# Substitutions in a minibinder against a eucalypt B3 domain protein

The target is a TF-B3 domain-containing protein from the Eucalypteae, and the sequence used may represent just one domain of it. The site combines a largely hydrophobic helix face, an acidic loop and neighboring strands. The binder is a helical miniprotein of 69 residues.

Target sequence: MELNKEQGVRPMQQHRQSKTIQASSCPSRPQYDPQHSATGLHLVRIVNTLIDSIGDCSEPFEKQLTTSDIIGIQSRLLVNKTDFATSILPLLEKGDDIEVGIPVKTFNPAGKAYPMTFKIWCGRSHVITSGWNLFVKDNRLEVSDIVRVWAFRDVWTRELCLLISSRKPEVQQPIEKEET

Starting binder: MTEEQLRKYEELIKIFDEKKEKARKAGDREKELAATKARGRLIILFDADLPNEEYAKLLKEFKEIAEAL

A model of the two together, with the target as the first chain:
């Protein structure tokens, strides 16, 4: 859960003013938030740890986790068609078969790897599965958390990899302050 | 990230794409690989929600990498 303004004086979130314009571009452009700076530094460390392994890499996508992503008995993260087309499809190689499933190695920001599978269900639903529930449990993911997902190919093994970070959702500035 | 930093990031991505393609066509696999790795690192770091002063340092570092390729 994202904290309110650290200063509190400002009304509803105004960070966009200082960074202006880029905050709402549809891609996953960085949106600086002081409460996320520790997470960003963890990502710098893991990227440096993986420096020899990260090859072709797509732009990340973000998803706010649904009840079905967290509690669903199917153990899957649902990936919409736009995010698939933008972030996963450009990385697919000739031997990859999404009907059968593509093995993926998913990293959390601490650098722990979780084997998973990327596949299509019923010819229409793109999912990351077969290990997603363990990732949810280990990383304490909750409904409404926002994940950011980078996909890349391992330079040496050609394995499809994911890097997934998470953050708490931003709390809308209440119109009714503290009155009850 | 400032608008100028975003523009510089986008320019660097284009430069790495160009250097990667040139190396691929020339059969220079070492240079192609180096460009590919730099590009991937740049993408992840620039979406890592860092302070603007860290982005300034990264832009300088990656510009030097691009010039060395």
């Amino acid at each position: 859960m994202e904290l309110n303004k650290e200063q509190g004086v400002r009304p509803m979130q105004q960070h966009r003013q200082s960074k202006t314009i880029q905050a709402s571009s549809c891609p996953s452009r960085p949106q600086y938030d002081p409460q996320h700076s520790a997470t960003g530094l963890h990502l710098v460390r893991i990227v440096n740890t993986l420096i020899d392994s990260i090859g072709d890499c797509s732009e990340p996508f973000e998803k706010q986790l649904t009840t079905s992503d967290i509690i669903g008995i199917q153990s899957r993260l649902l990936v919409n068609k736009t995010d698939f087309a933008t972030s996963i499809l450009p990385l697919l190689e000739k031997g990859d078969d999404i009907e059968v499933g593509i093995p993926v190695k998913t990293f959390n920001p601490a650098g722990k790897a979780y084997p998973m599978t990327f596949k299509i269900w019923c010819g229409r639903s793109h999912v990351i599965t077969s290990g997603w529930n363990l990732f949810v449990k280990d990383n304490r993911l909750e409904v409404s958390d926002i994940v950011r997902v980078w996909a890349f190919r391992d330079v040496w093994t050609r394995e499809l990899c994911l890097l997934i970070s998470s953050r708490k959702p931003e709390v809308q500035q209440p119109i009714e302050k503290e009155e009850t | 990230m400032t608008e100028e930093q975003l523009r510089k990031y986008e320019e660097l991505i284009k430069i790495f794409d160009e250097k990667k393609e040139k190396a691929r066509k020339a059969g220079d696999r070492e240079k192609e690989l180096a460009a590919t790795k730099a590009r991937g690192r740049l993408i992840i770091l620039f979406d890592a929600d860092l302070p603007n002063e860290e982005y300034a340092k990264l832009l300088k570092e990656f510009k030097e990498i691009a010039e060395a390729l």

Initially, the binder's second helix makes most of the contacts. Its Ile44 sits among target Val47, Ile54, Cys57, Trp150 and Leu163, while binder Lys20 and Lys37 form salt bridges with target Asp56 and Asp52, respectively.

Every structure here, and every gain, loss or tie, is computed rather than measured. Each trial is compared with the baseline, the best design up to that point.

## Trial 1: p.Arg41Tyr/p.Asp49Asn

The predicted interaction between the target and the p.Arg41Tyr/p.Asp49Asn variant suffers. Binder Arg41, in the second helix, lies against target Val47 and Ile51. Tyrosine trades Val47 for Ile54 and hydrogen-bonds to the backbone of target Ile51 and Asp52, while binder Asn49 bonds to target His36. However, the binder shifts and its Ile44 loses target Ile54, so the new bonds may come at the expense of existing packing.

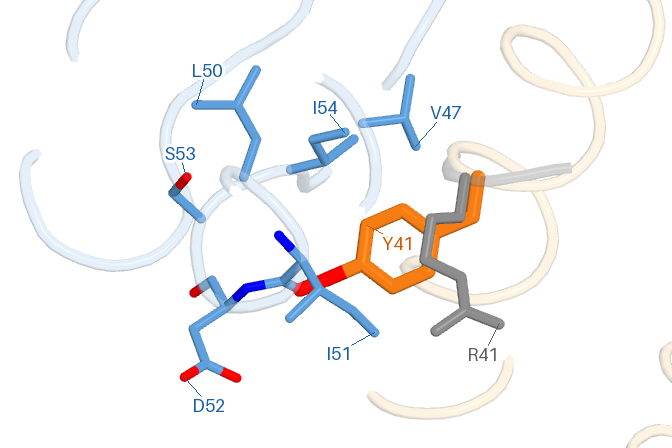
Position p.Arg41Tyr beside target Val47, Ile51, Asp52 and Ile54, with the old side chain gray, the new one orange and target residues blue. The close-ups each come from a single predicted structure, whose polar contacts are dashed; the text counts only contacts that most of the models share.

## Trial 2: p.Ile43Thr/p.Leu45His/p.Phe46Asp

For p.Ile43Thr/p.Leu45His/p.Phe46Asp, the predicted call is sharply reduced binding. In the baseline, binder Ile43 rests on target Cys57 and Ser58, and binder Leu45 on target Val44 and Val47. The variant cannot be placed reliably. Making three hydrophobic helix residues polar plausibly weakens the interface, the fold or both.

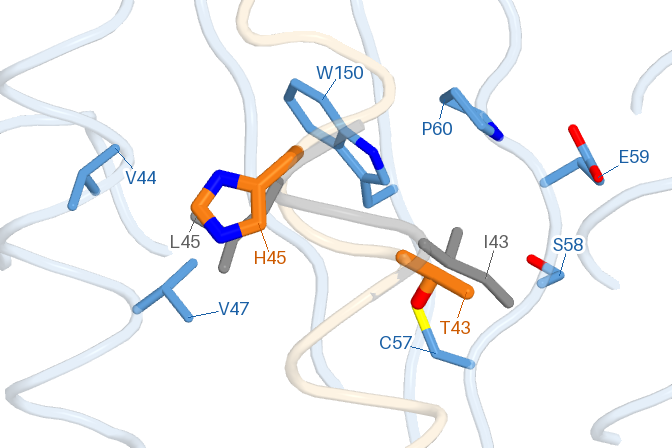
The p.Ile43Thr/p.Leu45His substitutions overlaid on the baseline pose, near target Val44, Val47, Cys57 and Ser58.

## Trial 3: p.Leu33Ile/p.Arg41Phe

If you make p.Leu33Ile/p.Arg41Phe, predicted binding goes down. Binder residue 33 moves from target Val155 to Trp156. Phe41, like the earlier tyrosine, exchanges target Val47 for Ile54, and binder Leu45 loses target Val44. Arginine's flexible chain may follow the target helix better than a rigid ring, though neither aromatic is tested alone.

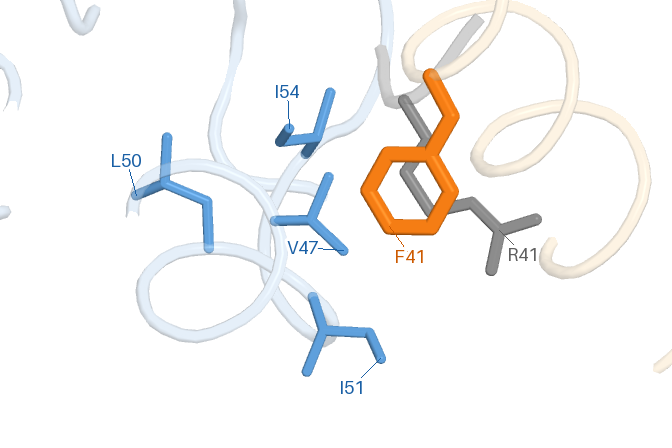
The p.Arg41Phe substitution with target Val47, Leu50, Ile51 and Ile54.

## Trial 4: p.Met1Tyr/p.Ile44Trp

The computed effect of p.Met1Tyr/p.Ile44Trp is strongly unfavorable, and no dependable binding arrangement emerges. Binder Met1 only grazes target Gln22, whereas binder Ile44 fills the hydrophobic pocket around target Trp150. The likelier cause is that tryptophan is too bulky for this space.

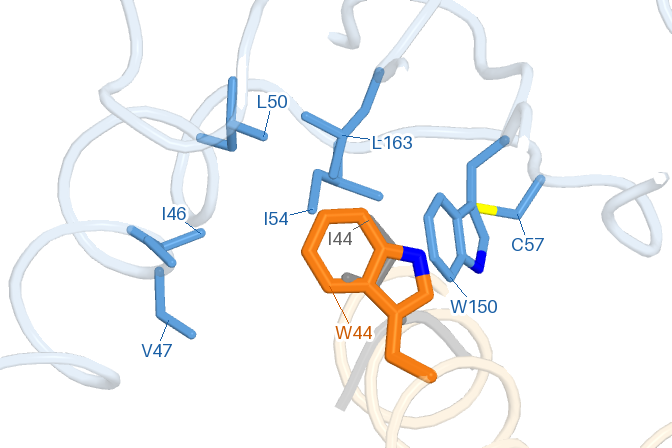
The p.Ile44Trp substitution among target Val47, Ile54, Cys57, Trp150 and Leu163.

## Trial 5: p.Thr36Leu/p.Phe46Leu/p.Leu50Ile

In the model, p.Thr36Leu/p.Phe46Leu/p.Leu50Ile appears to compromise binding. Binder Leu36 keeps threonine's contacts with target Gly55 and Asp56, and residue 46 still has no steady partner. In the binder's loop, Ile50 retains target Gly40 but loses Val44. The binder also shifts, breaking its Lys20 salt bridge to target Asp56, so even similar-looking side chains can disturb distant contacts.

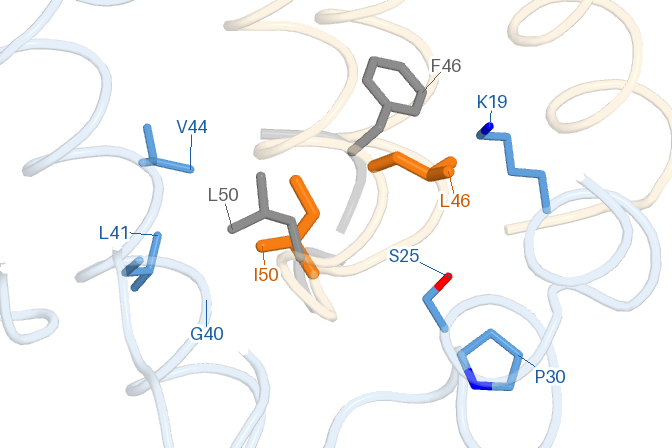
The p.Phe46Leu/p.Leu50Ile substitutions, with target residues including Gly40, Leu41 and Val44.

## Trial 6: p.Glu10Asp/p.Phe46Tyr/p.Pro51Ile

The p.Glu10Asp/p.Phe46Tyr/p.Pro51Ile change is predicted to be about neutral. Binder residues 10 and 46 make no lasting target contact before or after, and they remain acidic and aromatic, respectively. Ile51 gives up only proline's faint touch on target Tyr32. The starting design remains the baseline.

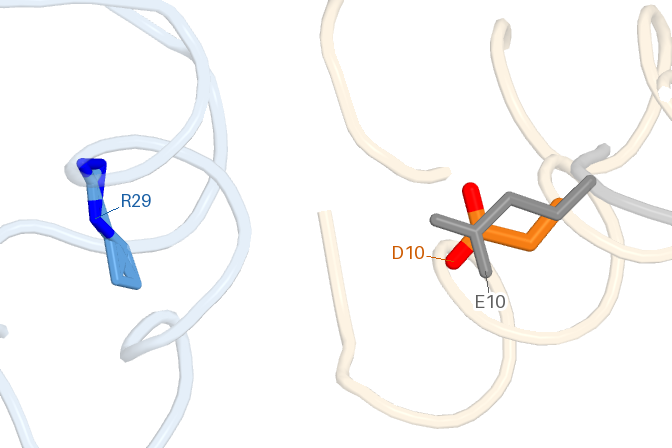
The p.Glu10Asp substitution with target Arg29.

## Trial 7: p.Ile43Ala/p.Asp47Met

The modelled interaction with the p.Ile43Ala/p.Asp47Met variant is essentially unaffected. Binder Ala43 gives up target Cys57 and Ser58. Met47 preserves aspartate's contacts with target Pro60 and Trp150 and its backbone hydrogen bond to Arg148, without placing a negative charge near target Glu59. Relief of that repulsion may offset the lost packing. The variant is not carried forward.

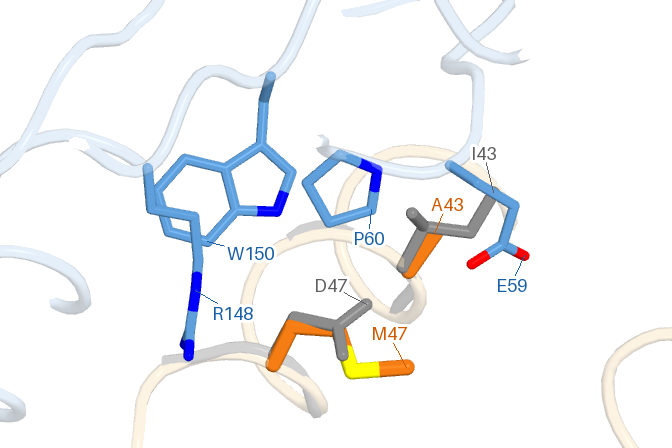
The p.Ile43Ala/p.Asp47Met substitutions with target Glu59, Pro60, Arg148 and Trp150, the old binder overlaid on the new pose.

## Trial 8: p.Gly40Ile/p.Leu45Gln/p.Ala48Pro

With p.Gly40Ile/p.Leu45Gln/p.Ala48Pro, the prediction is reduced binding. Originally, binder Gly40 skims target Ile54, Gly55 and Cys57, while binder Leu45 and Ala48 lean on the target helix. The variant docks differently: its Ile40 meets target Leu89, and its Gln45 and Pro48 brush target Thr86 and Thr82. Added bulk at a close approach, lost hydrophobicity and a constrained backbone could each contribute.

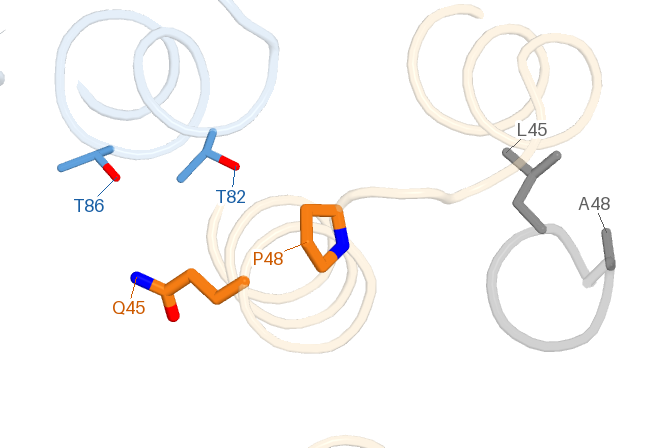
The p.Leu45Gln/p.Ala48Pro substitutions with target Thr82 and Thr86, the old binder overlaid on the new pose.

## Trial 9: p.Leu6Arg/p.Lys37Arg/p.Asp49Lys

Make p.Leu6Arg/p.Lys37Arg/p.Asp49Lys and expected binding falls. Binder Arg6 has no steady partner. Arg37 still touches target Asp52 and Val155 but lacks lysine's salt bridge, while binder Lys49 brings positive charge near target Arg148 and Arg167. These changes probably outweigh a new bridge from binder Asp47 to target Arg148.

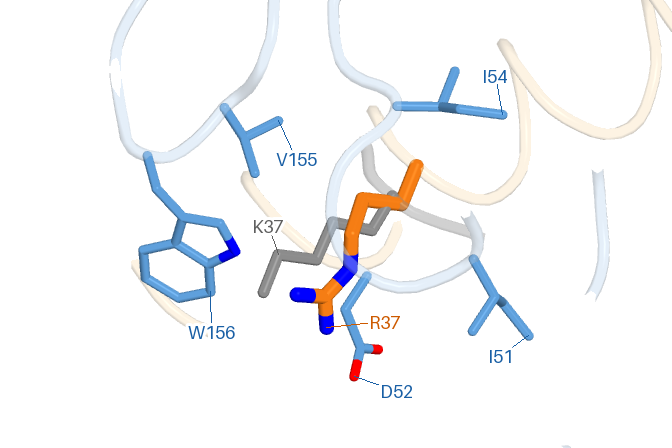
The p.Lys37Arg substitution beside target Asp52, Val155 and Trp156.

## Trial 10: p.Lys22Ala/p.Leu50Thr

The computed effect of p.Lys22Ala/p.Leu50Thr is strongly favorable. The substituted sites do not explain it: binder residue 22, in the first helix, has no steady target contact, and Thr50 loses leucine's contacts with target Gly40 and Val44.

The gain may be indirect, since the binder shifts. Its Tyr9 now engages target Glu59, and its Asp47 exchanges target Pro60 for Leu43 and a backbone hydrogen bond for a salt bridge with target Arg148. Both substitutions enter the new baseline.

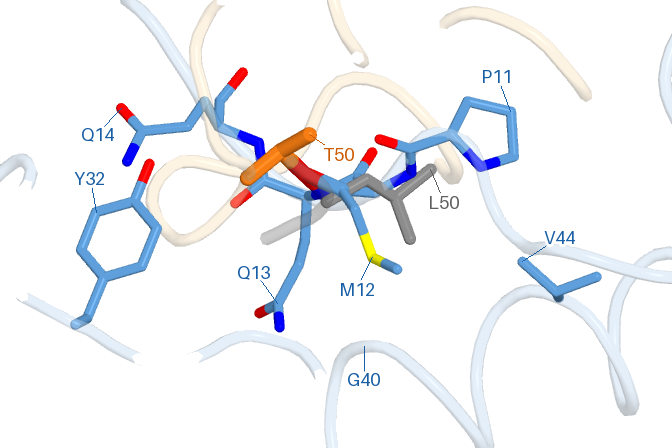
The p.Leu50Thr substitution, with target residues including Tyr32, Gly40 and Val44.

## Trial 11: p.Leu33Gln/p.Leu58Phe/p.Ala68His

By the calculation, p.Leu33Gln/p.Leu58Phe/p.Ala68His appears to weaken binding. Binder Leu33 now covers target Val155 and Trp156, a nonpolar patch that glutamine hardly reaches. In the binder's third helix, Phe58 gains target Val44 and His68 finds no steady partner. The new contact apparently cannot make up for the loosened patch and the loss of binder Tyr9's packing against target Glu59.

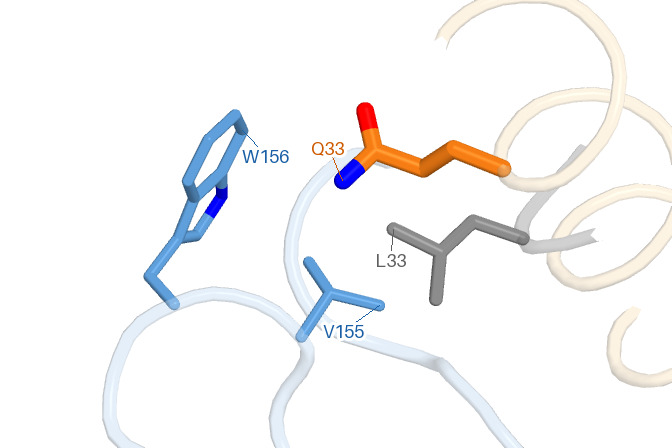
The p.Leu33Gln substitution with target Val155 and Trp156.

## Trial 12: p.Thr36His/p.Glu61Phe

The p.Thr36His/p.Glu61Phe change is predicted to hurt binding badly, leaving the binder's placement uncertain. Binder Glu61 has no steady target contact, but binder Thr36 lies against target Gly55 and Asp56. Together with the leucine variant, this suggests that the loop prefers a compact neighbor.

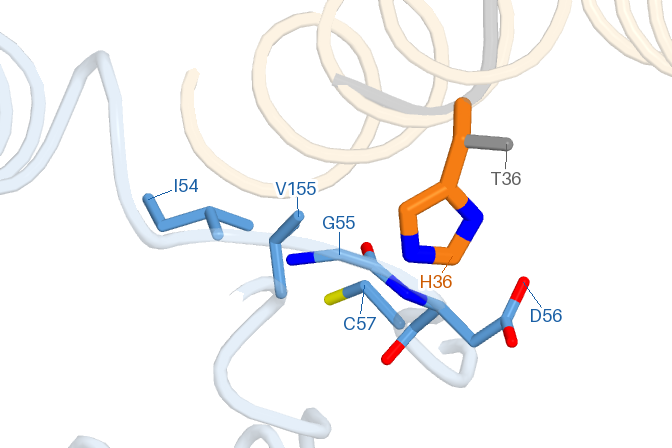
The p.Thr36His substitution overlaid on the baseline pose, near target Gly55, Asp56 and Cys57.

## Trial 13: p.Tyr9Phe/p.Pro51Met

The predicted interaction with the p.Tyr9Phe/p.Pro51Met variant suffers greatly. Binder Tyr9, in the first helix, rests against target Glu59 and hydrogen-bonds to it. Phenylalanine lacks the hydroxyl and loses both interactions, while binder Ile43 and Ile44 slip from target Ser58 and Ile54. Binder residue 51 has no steady contact either way, making the hydroxyl the stronger suspect.

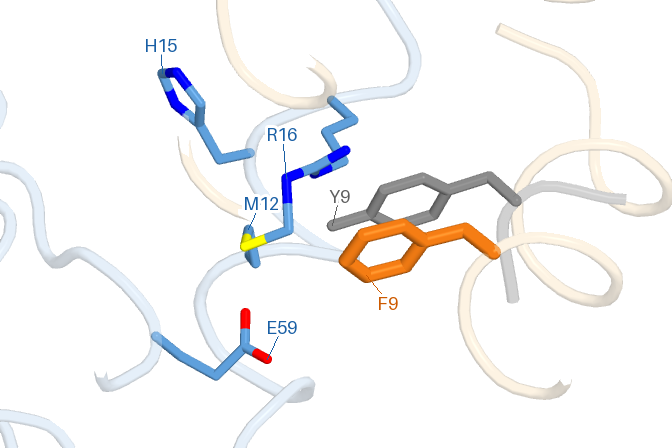
The p.Tyr9Phe substitution with target Met12, His15, Arg16 and Glu59.

## Trial 14: p.Ile44Thr/p.Asp49Glu/p.Lys57Met

For p.Ile44Thr/p.Asp49Glu/p.Lys57Met, the predicted call is much weaker binding, in a different orientation. Binder Thr44 keeps target Ile54, Trp150 and Leu163 but loses Val47 and Cys57. Binder Glu49 gains a salt bridge to target Arg167, and binder Met57 stays off the interface. The pocket seems to suit isoleucine better than either smaller, polar threonine or bulky tryptophan.

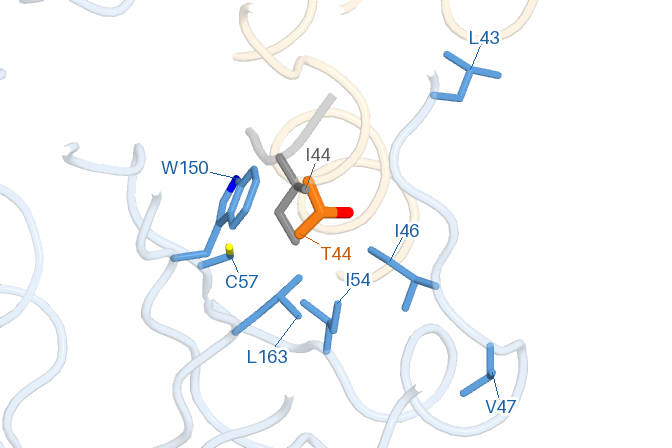
The p.Ile44Thr substitution among target Val47, Ile54, Cys57, Trp150 and Leu163.

## Trial 15: p.Phe46Leu/p.Asp47Ser/p.Pro51Phe

If you make p.Phe46Leu/p.Asp47Ser/p.Pro51Phe, modelled binding goes down. Binder Ser47 replaces the salt bridge to target Arg148 with a backbone hydrogen bond, and also bonds to target Trp150. Binder Phe51 reaches target Gly40 and Val44, and binder Asp49 pairs with target Arg167. These contacts do not account for the decline, though binder Phe46 might support the fold in a way leucine cannot.

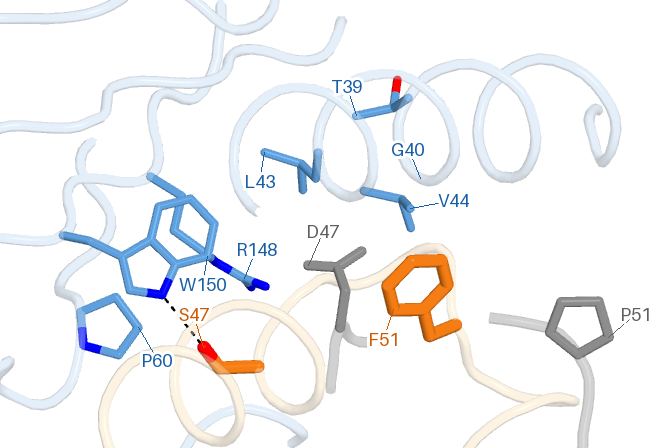
The p.Asp47Ser/p.Pro51Phe substitutions with target Gly40, Val44, Pro60, Arg148 and Trp150.

## Trial 16: p.Tyr9Glu/p.Phe46Asn/p.Thr50Leu

The computed effect of p.Tyr9Glu/p.Phe46Asn/p.Thr50Leu is highly unfavorable. Binder Leu50 recovers target Gly40 and Val44, but binder Glu9 loses target Glu59, which its charge would tend to repel. As with Phe9, binder Ile43 and Ile44 lose target Ser58 and Ile54, suggesting that tyrosine helps seat the binder. Binder Asn46 has no steady contact, although losing the ring may add to the cost.

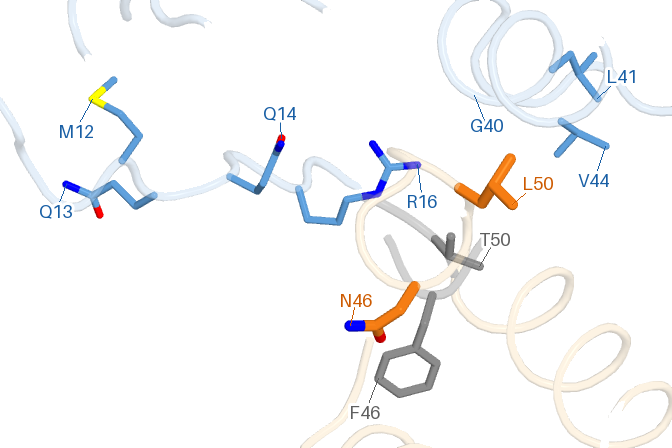
The p.Phe46Asn/p.Thr50Leu substitutions, with target residues including Gly40, Leu41 and Val44.

## Trial 17: p.Lys20Arg/p.Asp47Asn/p.Thr50Leu

In the model, p.Lys20Arg/p.Asp47Asn/p.Thr50Leu appears to boost binding. Binder Arg20 maintains the salt bridge to target Asp56. Asn47 gives up the bridge to target Arg148 but regains the backbone hydrogen bond, settling against target Pro60 and Trp150. A neutral amide plausibly suits this spot near acidic target Glu59. Binder Leu50 and Ala48 recover target Gly40 and Leu43, while binder Leu33 loses target Trp156. No single substitution can claim the gain, and all three are kept.

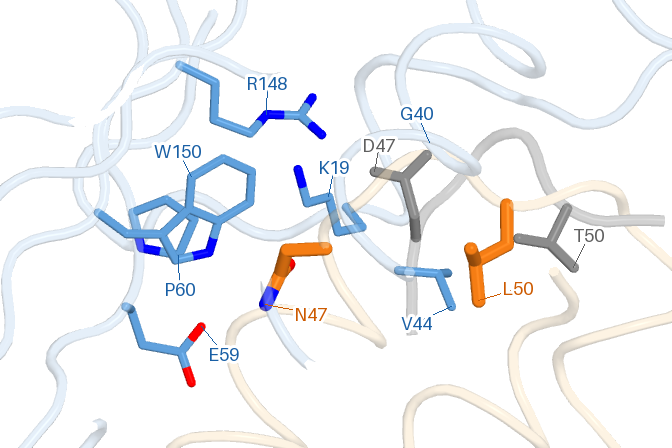
The p.Asp47Asn/p.Thr50Leu substitutions with target Gly40, Val44, Glu59, Pro60, Arg148 and Trp150.

## The resulting design

The best design is that of trial 17, which differs from the start by p.Lys20Arg/p.Lys22Ala/p.Asp47Asn. It is predicted to bind far better, with a confidently modelled interface. Binder residue 50 is leucine again, so threonine there is not required for the improvement.

Final binder: MTEEQLRKYEELIKIFDEKREAARKAGDREKELAATKARGRLIILFNADLPNEEYAKLLKEFKEIAEAL

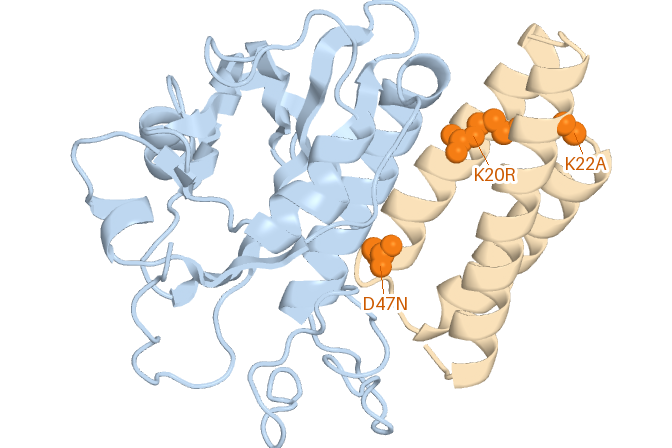
The final complex, with the target pale blue, the binder pale orange and side chains that differ from the start as orange spheres.

## What this target wants from a binder

The predictions favor a helix with a medium-sized hydrophobic anchor, binder Ile44, in the pocket formed by target Val47, Ile54, Cys57, Trp150 and Leu163. Around it, they favor leucine at binder positions 33 and 45, the long chain of Arg41, and compact residues at 36 and 40.

At the polar rim, the favored binder offers Tyr9 to target Glu59, a basic residue at 20 to target Asp56, and Lys37 to target Asp52. Neutral Asn47 fits beside target Pro60 and Trp150, while binder Asp49 supplies the salt bridge to target Arg148. Binder Ala22 accompanies the largest gain without a steady contact of its own.

The predictions argue against tryptophan or threonine at binder position 44, aromatics at 41, polar residues at 45, positive charge at 49, and loss of Tyr9 or the ring at 46. Because every substitution comes with others, these preferences remain inferences from combinations.